User: Here are a peroxiredoxin from Saccharibacter, possibly just one domain, and a nanobody designed against it.

Target: MSVLMYDVGITLSDCSWERHHHAFTLACSFLALNRSVLIFAGGRSVLTLSEKMEGLDGALSDDLLKARQIPSLRELRDAIISLGGAFMACETGMKMAGLSSDDLMAGIRVRGMVSFLTEVGSHPIMTL

Starting nanobody: EVQLVESGGGLVQAGGSLRLSCVASGITSGLWFMAWYRQPPGNERDWVATIFMEALRYADSVKGRFTVSRDNAKNTLYLQMNSLEPEDTATYYCWDVSRKIWGQGTLVTVSS

A model of the two together, with the target as the first chain:
């Protein structure tokens, strides 16, 4: 199942909540247009792939998001998976964030940048 | 407290159509992350479709025949089922993915 080429690659490298909210919205939008997407979480971006999803800078509270009818970052992440998108966690990013594989949500592959590039091939890659 | 109630099930001839409704009560925000599942007699629940915001994904077995839509003003999720086959016979459930709440189900029987 690892021979699929993704239509679009997205890479992130920090722990900004707002940047990830925007990036995950973009990924959902690609999926709504029937374009496959692979997200590579570099650096401390891997925190968004943990079960706890803690340690992000500038996170808005769940209560505020509900009041303003904005999806949470967790909902966006779960939607990406439900809609056929995929994530990779950077091995170096895991070390930077102090995470082990047991901290990640189920099914997330821990890989290096070369694996990400291989699965996107010559298709567009966006760094956010 | 959020509750989901499906309706619109019934007996229909093969080749026919039905529209299922799932009405949500007790919510203050929209139904942006929802799914339809079905449980054929004697079997496990099978995924049918997911909707998140404007994004949709369907199981291969229903693509082109089933359509999900949503009316946020009425807090209602719809499943339009066309070209029904006897294999579509099942109890259909709506699932609120964010809140992890199932509806009670509505039975669809497709006769040949």
């Amino acid at each position: 199942m690892s021979v699929l080429m993704y239509d679009v690659g997205i890479t992130l490298s920090d722990c900004s909540w707002e940047r990830h909210h925007h990036a995950f919205t973009l990924a959902c939008s690609f999926l709504a247009l029937n374009r496959s997407v692979l997200i590579f979480a570099g650096g401390r971006s891997v925190l968004t792939l943990s079960e706890k999803m803690e340690g992000l800078d500038g996170a808005l509270s769940d209560d505020l998001l509900k009041a303003r009818q904005i999806p949470s970052l967790r909902e966006l992440r779960d939607a990406i998976i439900s809609l056929g998108g995929a994530f990779m966690a950077c091995e170096t990013g895991m070390k930077m964030a102090g995470l082990s594989s047991d901290d990640l949500m189920a099914g997330i592959r821990v890989r290096g940048m070369v694996s990400f590039l291989t699965e996107v091939g010559s298709h567009p890659i966006m760094t956010l | 407290e959020v509750q989901l109630v499906e309706s619109g099930g019934g007996l229909v001839q093969a080749g026919g159509s039905l529209r299922l409704s799932c009405v949500a009560s007790g919510i203050t925000s929209g139904l942006w992350f929802m799914a339809w599942y079905r449980q054929p007699p004697g079997n496990e629940r099978d995924w049918v479709a997911t909707i998140f915001m404007e994004a949709l994904r369907y199981a291969d077995s229903v693509k082109g025949r089933f359509t999900v839509s949503r009316d946020n003003a009425k807090n209602t999720l719809y499943l339009q089922m066309n070209s029904l086959e006897p294999e579509d016979t099942a109890t259909y459930y709506c699932w609120d993915v964010s809140r992890k709440i199932w509806g009670q189900g509505t039975l669809v029987t497709v006769s040949s």

How does the nanobody sit?

Reply: The structures and binding effects here are all model predictions, and experiments might show otherwise. Numbering is sequential along each chain, not by an antibody scheme.

The binder rests on a mostly helical surface. In CDR1, Trp32 covers the target's Gln69–Pro71 loop and hydrogen-bonds to its Glu75, while Phe33 lies against target Asp78, Ala79 and Ser82. CDR2 sets Phe52 and Ala55 on a nonpolar patch around target Leu83, with Thr50 and Arg57 beside target Ser82. From CDR3, Ser98 also hydrogen-bonds to Glu75.

User: The first round makes S29V, E54N and S98L. Ser29 grazes target Gln69, Glu54 grazes target Ala32, and Ser98 has that bond to Glu75. Do these replacements improve binding?

Reply: No, predicted binding is worse, and no reliable pose emerges. Leucine cannot hydrogen-bond to a carboxylate, which may contribute.

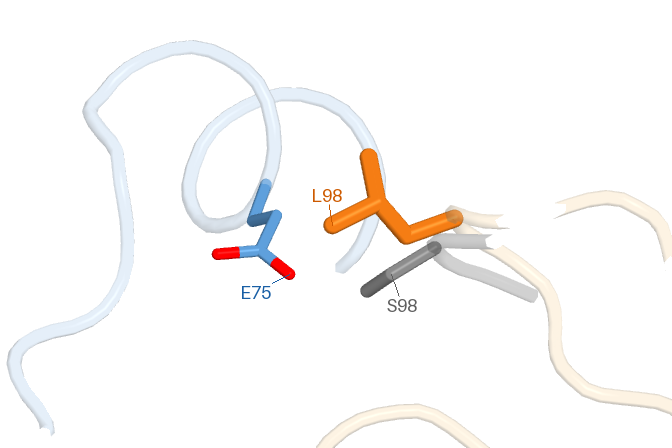
S98L near Glu75, laid onto the baseline pose, with the old side chain gray, the new one orange and target residues blue. The close-ups each come from a single predicted structure, whose polar contacts are dashed; the text counts only contacts that most of the models share.

User: Do E54W and S98R, giving up the same touch on target Ala32 and bond to Glu75, improve complementarity?

Reply: No, modelled binding is about unchanged, so the starting design remains the baseline. The binder sits differently, with Trp54 on target Pro71 and Arg98 on target Asp78 and Ala79. The new packing may merely offset what is lost.

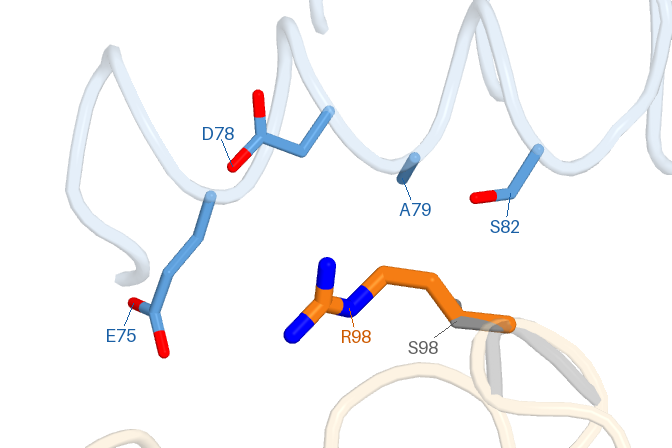
S98R with target Glu75, Asp78, Ala79 and Ser82, the old binder laid onto the new pose.

User: Phe52 contacts target Cys28, Pro71, Leu76, Ala79 and Leu83. Arg57 hydrogen-bonds to the target's Ser82 backbone and lies along Leu83 and Gly84. Do F52P and R57G make the binder stick better?

Reply: No, predicted binding is far worse, with no dependable pose. Proline and glycine probably cannot fill the space of the ring and the long arginine, and both alter backbone flexibility.

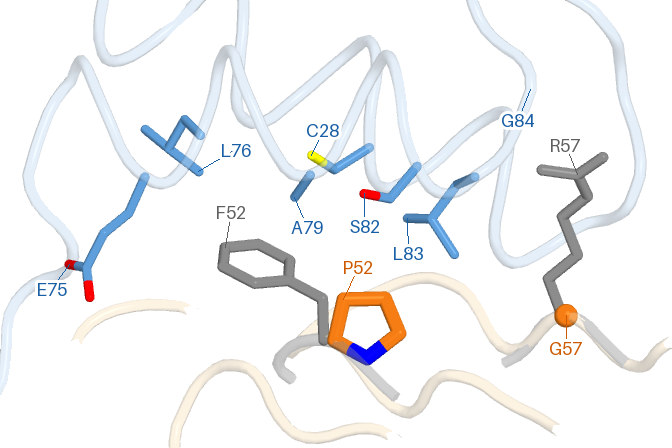
F52P and R57G on the baseline pose, near target Cys28, Leu76, Ser82 and Leu83.

User: I'm thinking about S29A, L56I and S98N. Ser29 and Leu56 just brush target Gln69 and Leu83 respectively, and Ser98 bonds to Glu75. Worth it?

Reply: Probably not; binding is predicted to fall, and the pose is uncertain. Asparagine can donate a hydrogen bond, though perhaps not with serine's geometry. The other replacements could also be responsible.

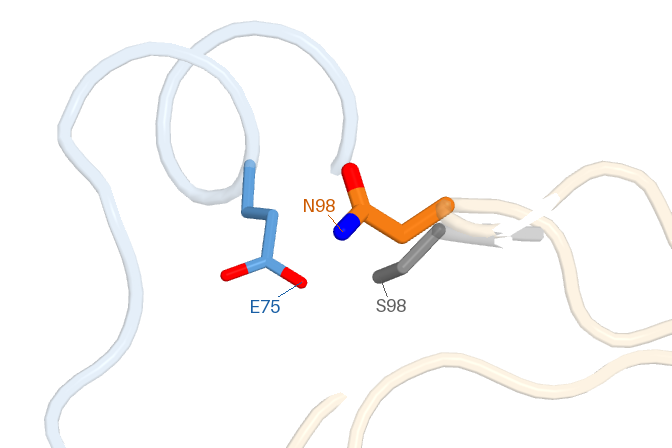
S98N on the baseline pose, beside target Glu75.

User: Which way does affinity move with F33Y and F52Y? Phe33 rests on target Asp78, Ala79 and Ser82, and Phe52 on the nonpolar patch.

Reply: Downward, in the prediction, with no settled pose. Each ring gains only a hydroxyl, but burying one without a partner is costly, a plausible problem at position 52.

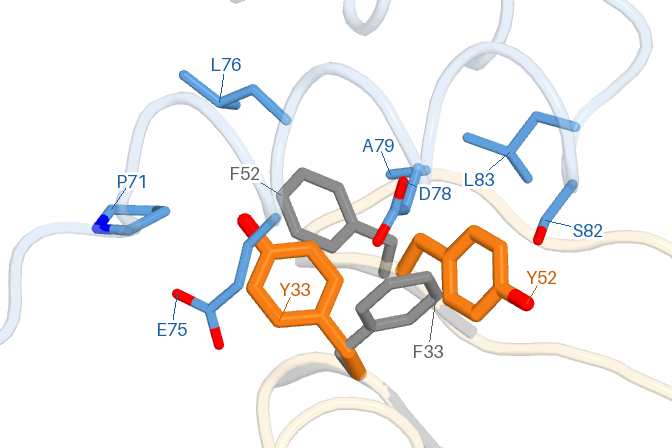
F33Y and F52Y on the baseline pose, near target Pro71, Leu76, Asp78 and Ala79.

User: Met53 lightly touches target Pro71, while Gly30 and Tyr58 make no lasting contact. Do G30S, M53R and Y58F improve binding?

Reply: Yes, predicted binding improves, and this becomes the baseline. Arg53 now packs against Pro71, presumably through its hydrocarbon stem. Ser30 and Phe58 stay off the target but could affect loop shape, so the credit belongs to the set.

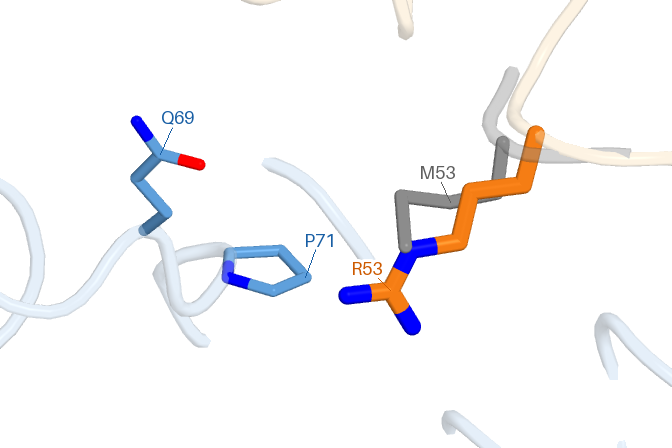
M53R beside target Gln69 and Pro71.

User: Neither Leu31 nor Val97 in the binder consistently reaches the target. Do L31F and V97A improve the fit?

Reply: Yes, modelled binding improves, and both carry forward into the baseline. Neither new residue makes steady contact either, so the interface offers no direct explanation.

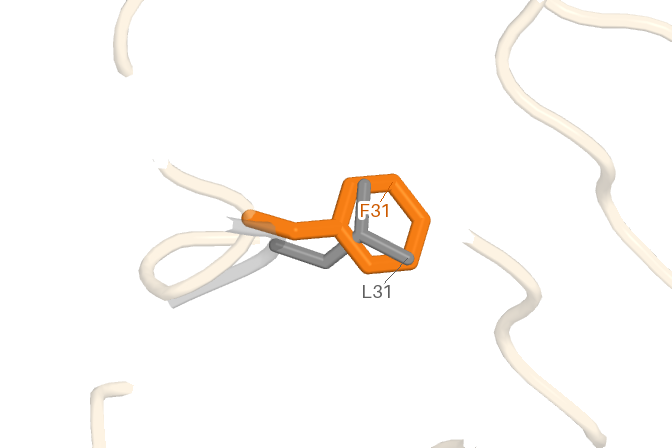
L31F, with no target residue close enough to draw.

User: In this baseline, Phe52 contacts target Cys28, Pro71, Leu76 and Ala79, and Ser98 still bonds to Glu75. Do F52Y and S98G give a tighter hold?

Reply: No, binding is predicted to be much weaker, and the binder finds no convincing placement. Tyrosine again brings a hydroxyl to a greasy site, while glycine removes the one serving Glu75. Either could hurt.

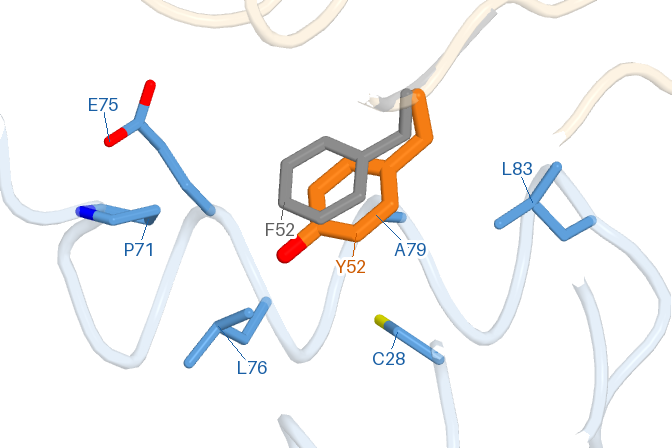
F52Y on the baseline pose, among target Cys28, Pro71, Leu76 and Ala79.

User: Are S30G, L56T and F58Y worth trying? Leu56 skims target Leu83, and the other two have no regular partner.

Reply: Probably not; a large drop in binding is predicted. None of the new residues holds a contact, and the pose shifts. Binder Phe33 leaves target Asp78 for Cys28, Ala32 and Leu83, and Thr50 loses target Ser82. Since Arg53 is still present, it cannot secure the earlier gain against these changes, which may disturb how the loops are supported.

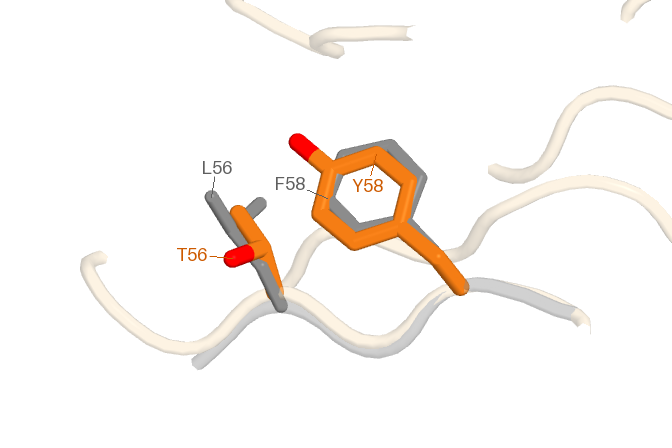
L56T and F58Y, the old binder laid onto the new pose, with no target residue close enough to draw.

User: Trp32 covers target Gln69, Ile70 and Pro71 and, like Ser98, bonds to Glu75. Lys100 forms a salt bridge with target Asp78. Where does affinity go with W32V, S98R and K100R?

Reply: Sharply downward, as modelled. Val32 loses touch with the target, and Arg100 sits near the like charge of target Arg74. Phe52 trades target Pro71 for Leu83. Arg98 does form a salt bridge with Glu75, but the lost ring and the repulsion probably outweigh it.

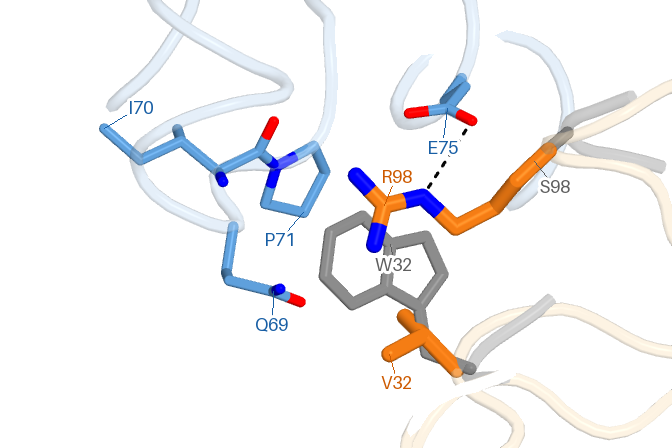
W32V and S98R with target Gln69, Ile70, Pro71 and Glu75.

User: Phe33 lies on target Asp78 and Ala79, Arg57 bonds to the target's Ser82 backbone, and Ser98 to Glu75. Do F33Y, R57H and S98D improve binding?

Reply: No, predicted binding is far worse, without a trustworthy pose. Aspartate would face the negative Glu75, and histidine probably lacks arginine's reach. The tyrosine's share is unclear.

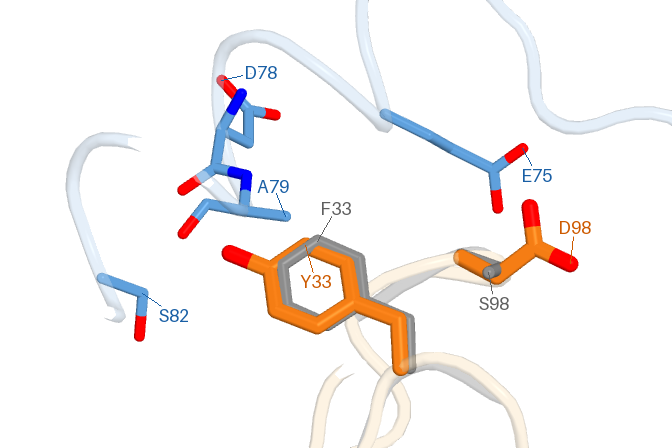
F33Y and S98D on the baseline pose, near target Glu75, Asp78, Ala79 and Ser82.

User: Thr50 hydrogen-bonds to target Ser82 and touches Leu83, while Arg53 leans on target Pro71. Do T50H and R53V improve complementarity?

Reply: No, computed binding worsens greatly, and no clear pose forms. Histidine may be too bulky for threonine's place, and valine too short to reach Pro71.

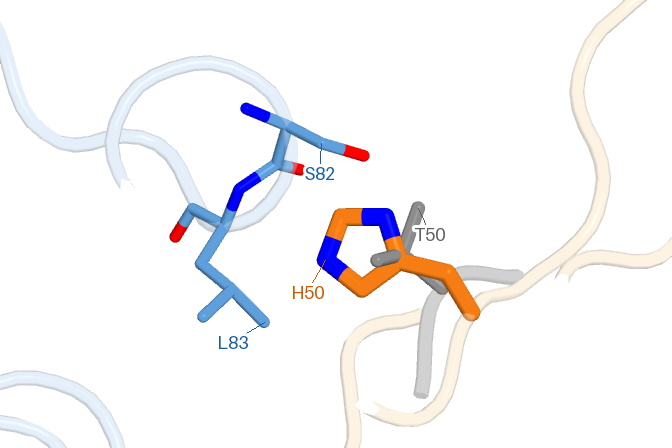
T50H on the baseline pose, beside target Ser82 and Leu83.

User: Ala55 nestles against target Ala32 and Leu83, Phe52 fills the neighbouring patch, and Phe33 covers target Asp78 and Ala79. Do F33K, F52L and A55W help the binder stick?

Reply: No, binding is expected to fall steeply, and the placement is unreliable. Both flat rings disappear, while tryptophan probably crowds a spot that fits a methyl group.

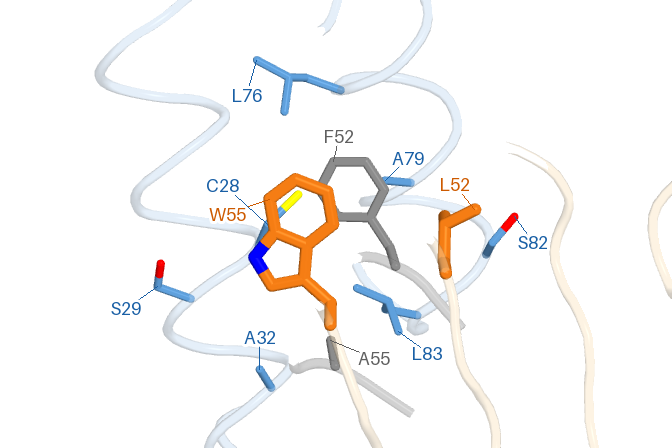
A55W and F52L near target Cys28, Ala32, Leu76 and Leu83.

User: What about F33R, R53T and A55F, replacing the residues on target Asp78 and Ala79, on Pro71, and on Ala32 and Leu83? Worth it?

Reply: Probably not; the predicted loss is large, with no firm pose. Arginine might seem suited to Asp78, but any pairing fails to rescue this combination. Bulk at 55 and a shorter side chain at 53 are again suspects.

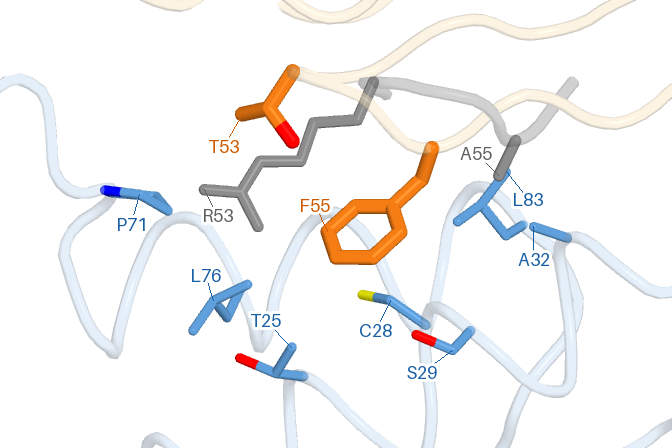
A55F and R53T near target Cys28, Ala32, Pro71 and Leu83.

User: Which way does affinity move with T50I and A55G? Thr50 bonds to target Ser82, and Ala55 meets target Ala32 and Leu83.

Reply: Far downward, by prediction, and the pose is unresolved. Isoleucine lacks the bonding hydroxyl, and glycine the packing methyl. Position 55 may need a close size match, though it never changes alone.

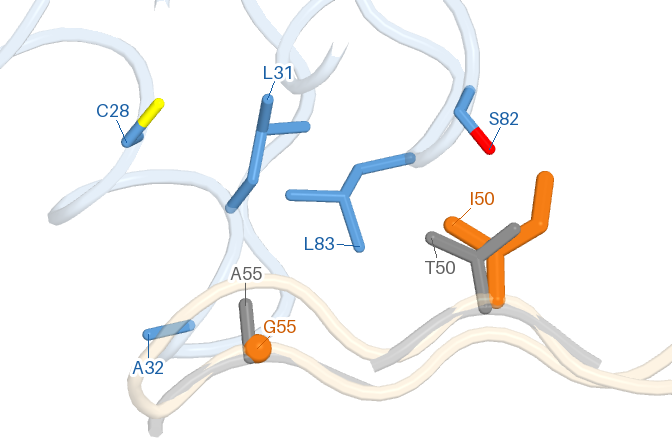
T50I and A55G on the baseline pose, near target Ala32, Ser82 and Leu83.

User: Trp32 spans the target's Gln69–Pro71 loop and Glu75, and Arg57 bonds to its Ser82 backbone. Do W32A and R57M improve binding?

Reply: No, modelled binding is much worse, with no credible pose. Alanine gives up the broad ring, and methionine is long but cannot donate arginine's hydrogen bond. Both losses plausibly matter.

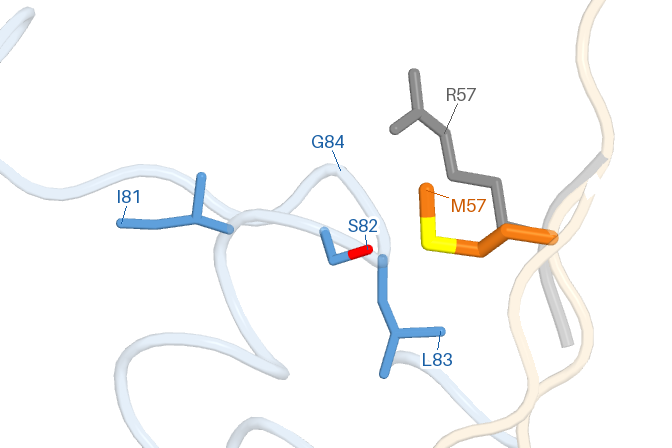
R57M on the baseline pose, beside target Ile81, Ser82, Leu83 and Gly84.

User: Binder Thr28 and Arg99 have no stable contact, and Glu54 grazes target Ala32. Do T28I, E54V and R99N improve the fit?

Reply: Yes, predicted binding improves, making this the baseline. Ile28, Val54 and Asn99 only brush target Gln69, Ala32 and Lys66, respectively. The larger change is in CDR1, where Ser30 now packs against Gln69 and hydrogen-bonds to it, including through the backbone, while Trp32 leaves that loop. This rearrangement may explain the gain, as might removing a charge beside nonpolar Ala32.

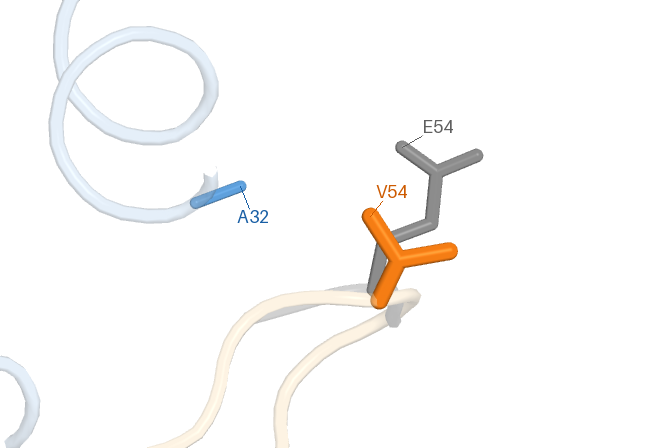
E54V beside target Ala32.

User: Which design comes out best overall?

Reply: That last one, predicted to bind far better than the start, with a confidently modelled interface. It carries T28I, G30S, L31F, M53R, E54V, Y58F, V97A and R99N.

Final nanobody: EVQLVESGGGLVQAGGSLRLSCVASGIISSFWFMAWYRQPPGNERDWVATIFRVALRFADSVKGRFTVSRDNAKNTLYLQMNSLEPEDTATYYCWDASNKIWGQGTLVTVSS

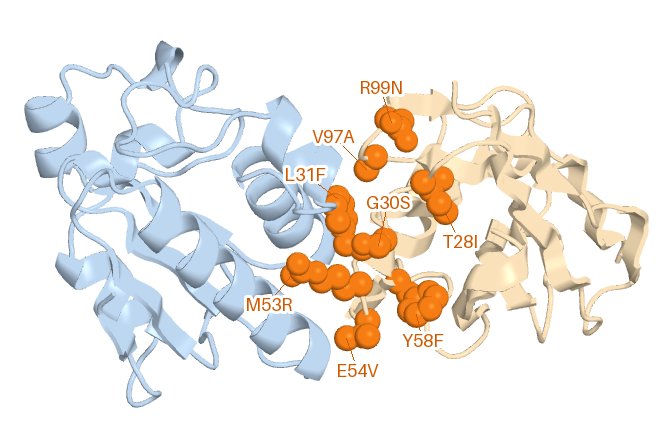
The whole final complex, with the target pale blue, the binder pale orange and side chains differing from the start as orange spheres.

User: So what does this target want from a binder?

Reply: The predictions favor nonpolar packing bordered by hydrogen bonds. Keep Phe52 on the patch formed by target Cys28, Pro71, Leu76, Ala79 and Leu83, Phe33 across target Glu75, Asp78 and Ala79, and the small Ala55 against target Ala32 and Leu83. Target Ser82 suits the compact hydroxyl of Thr50 and the long donor Arg57, while Glu75 suits Ser98.

The target's Gln69–Pro71 loop appears to want an aromatic cover. Trp32 provides it at first and Phe31 in the final design, alongside Ser30 bonding to Gln69 and Arg53 resting on Pro71.

The predictions discourage tyrosine or charge at 33, tyrosine or smaller residues at 52, resizing 55, shrinking 32 or 53, losing the donors at 50 and 57, and placing like charges near target Glu75 or Arg74. Because replacements always come in groups, these remain inferences. The modelled gains all come from changing positions with little or no initial contact while keeping the central residues intact.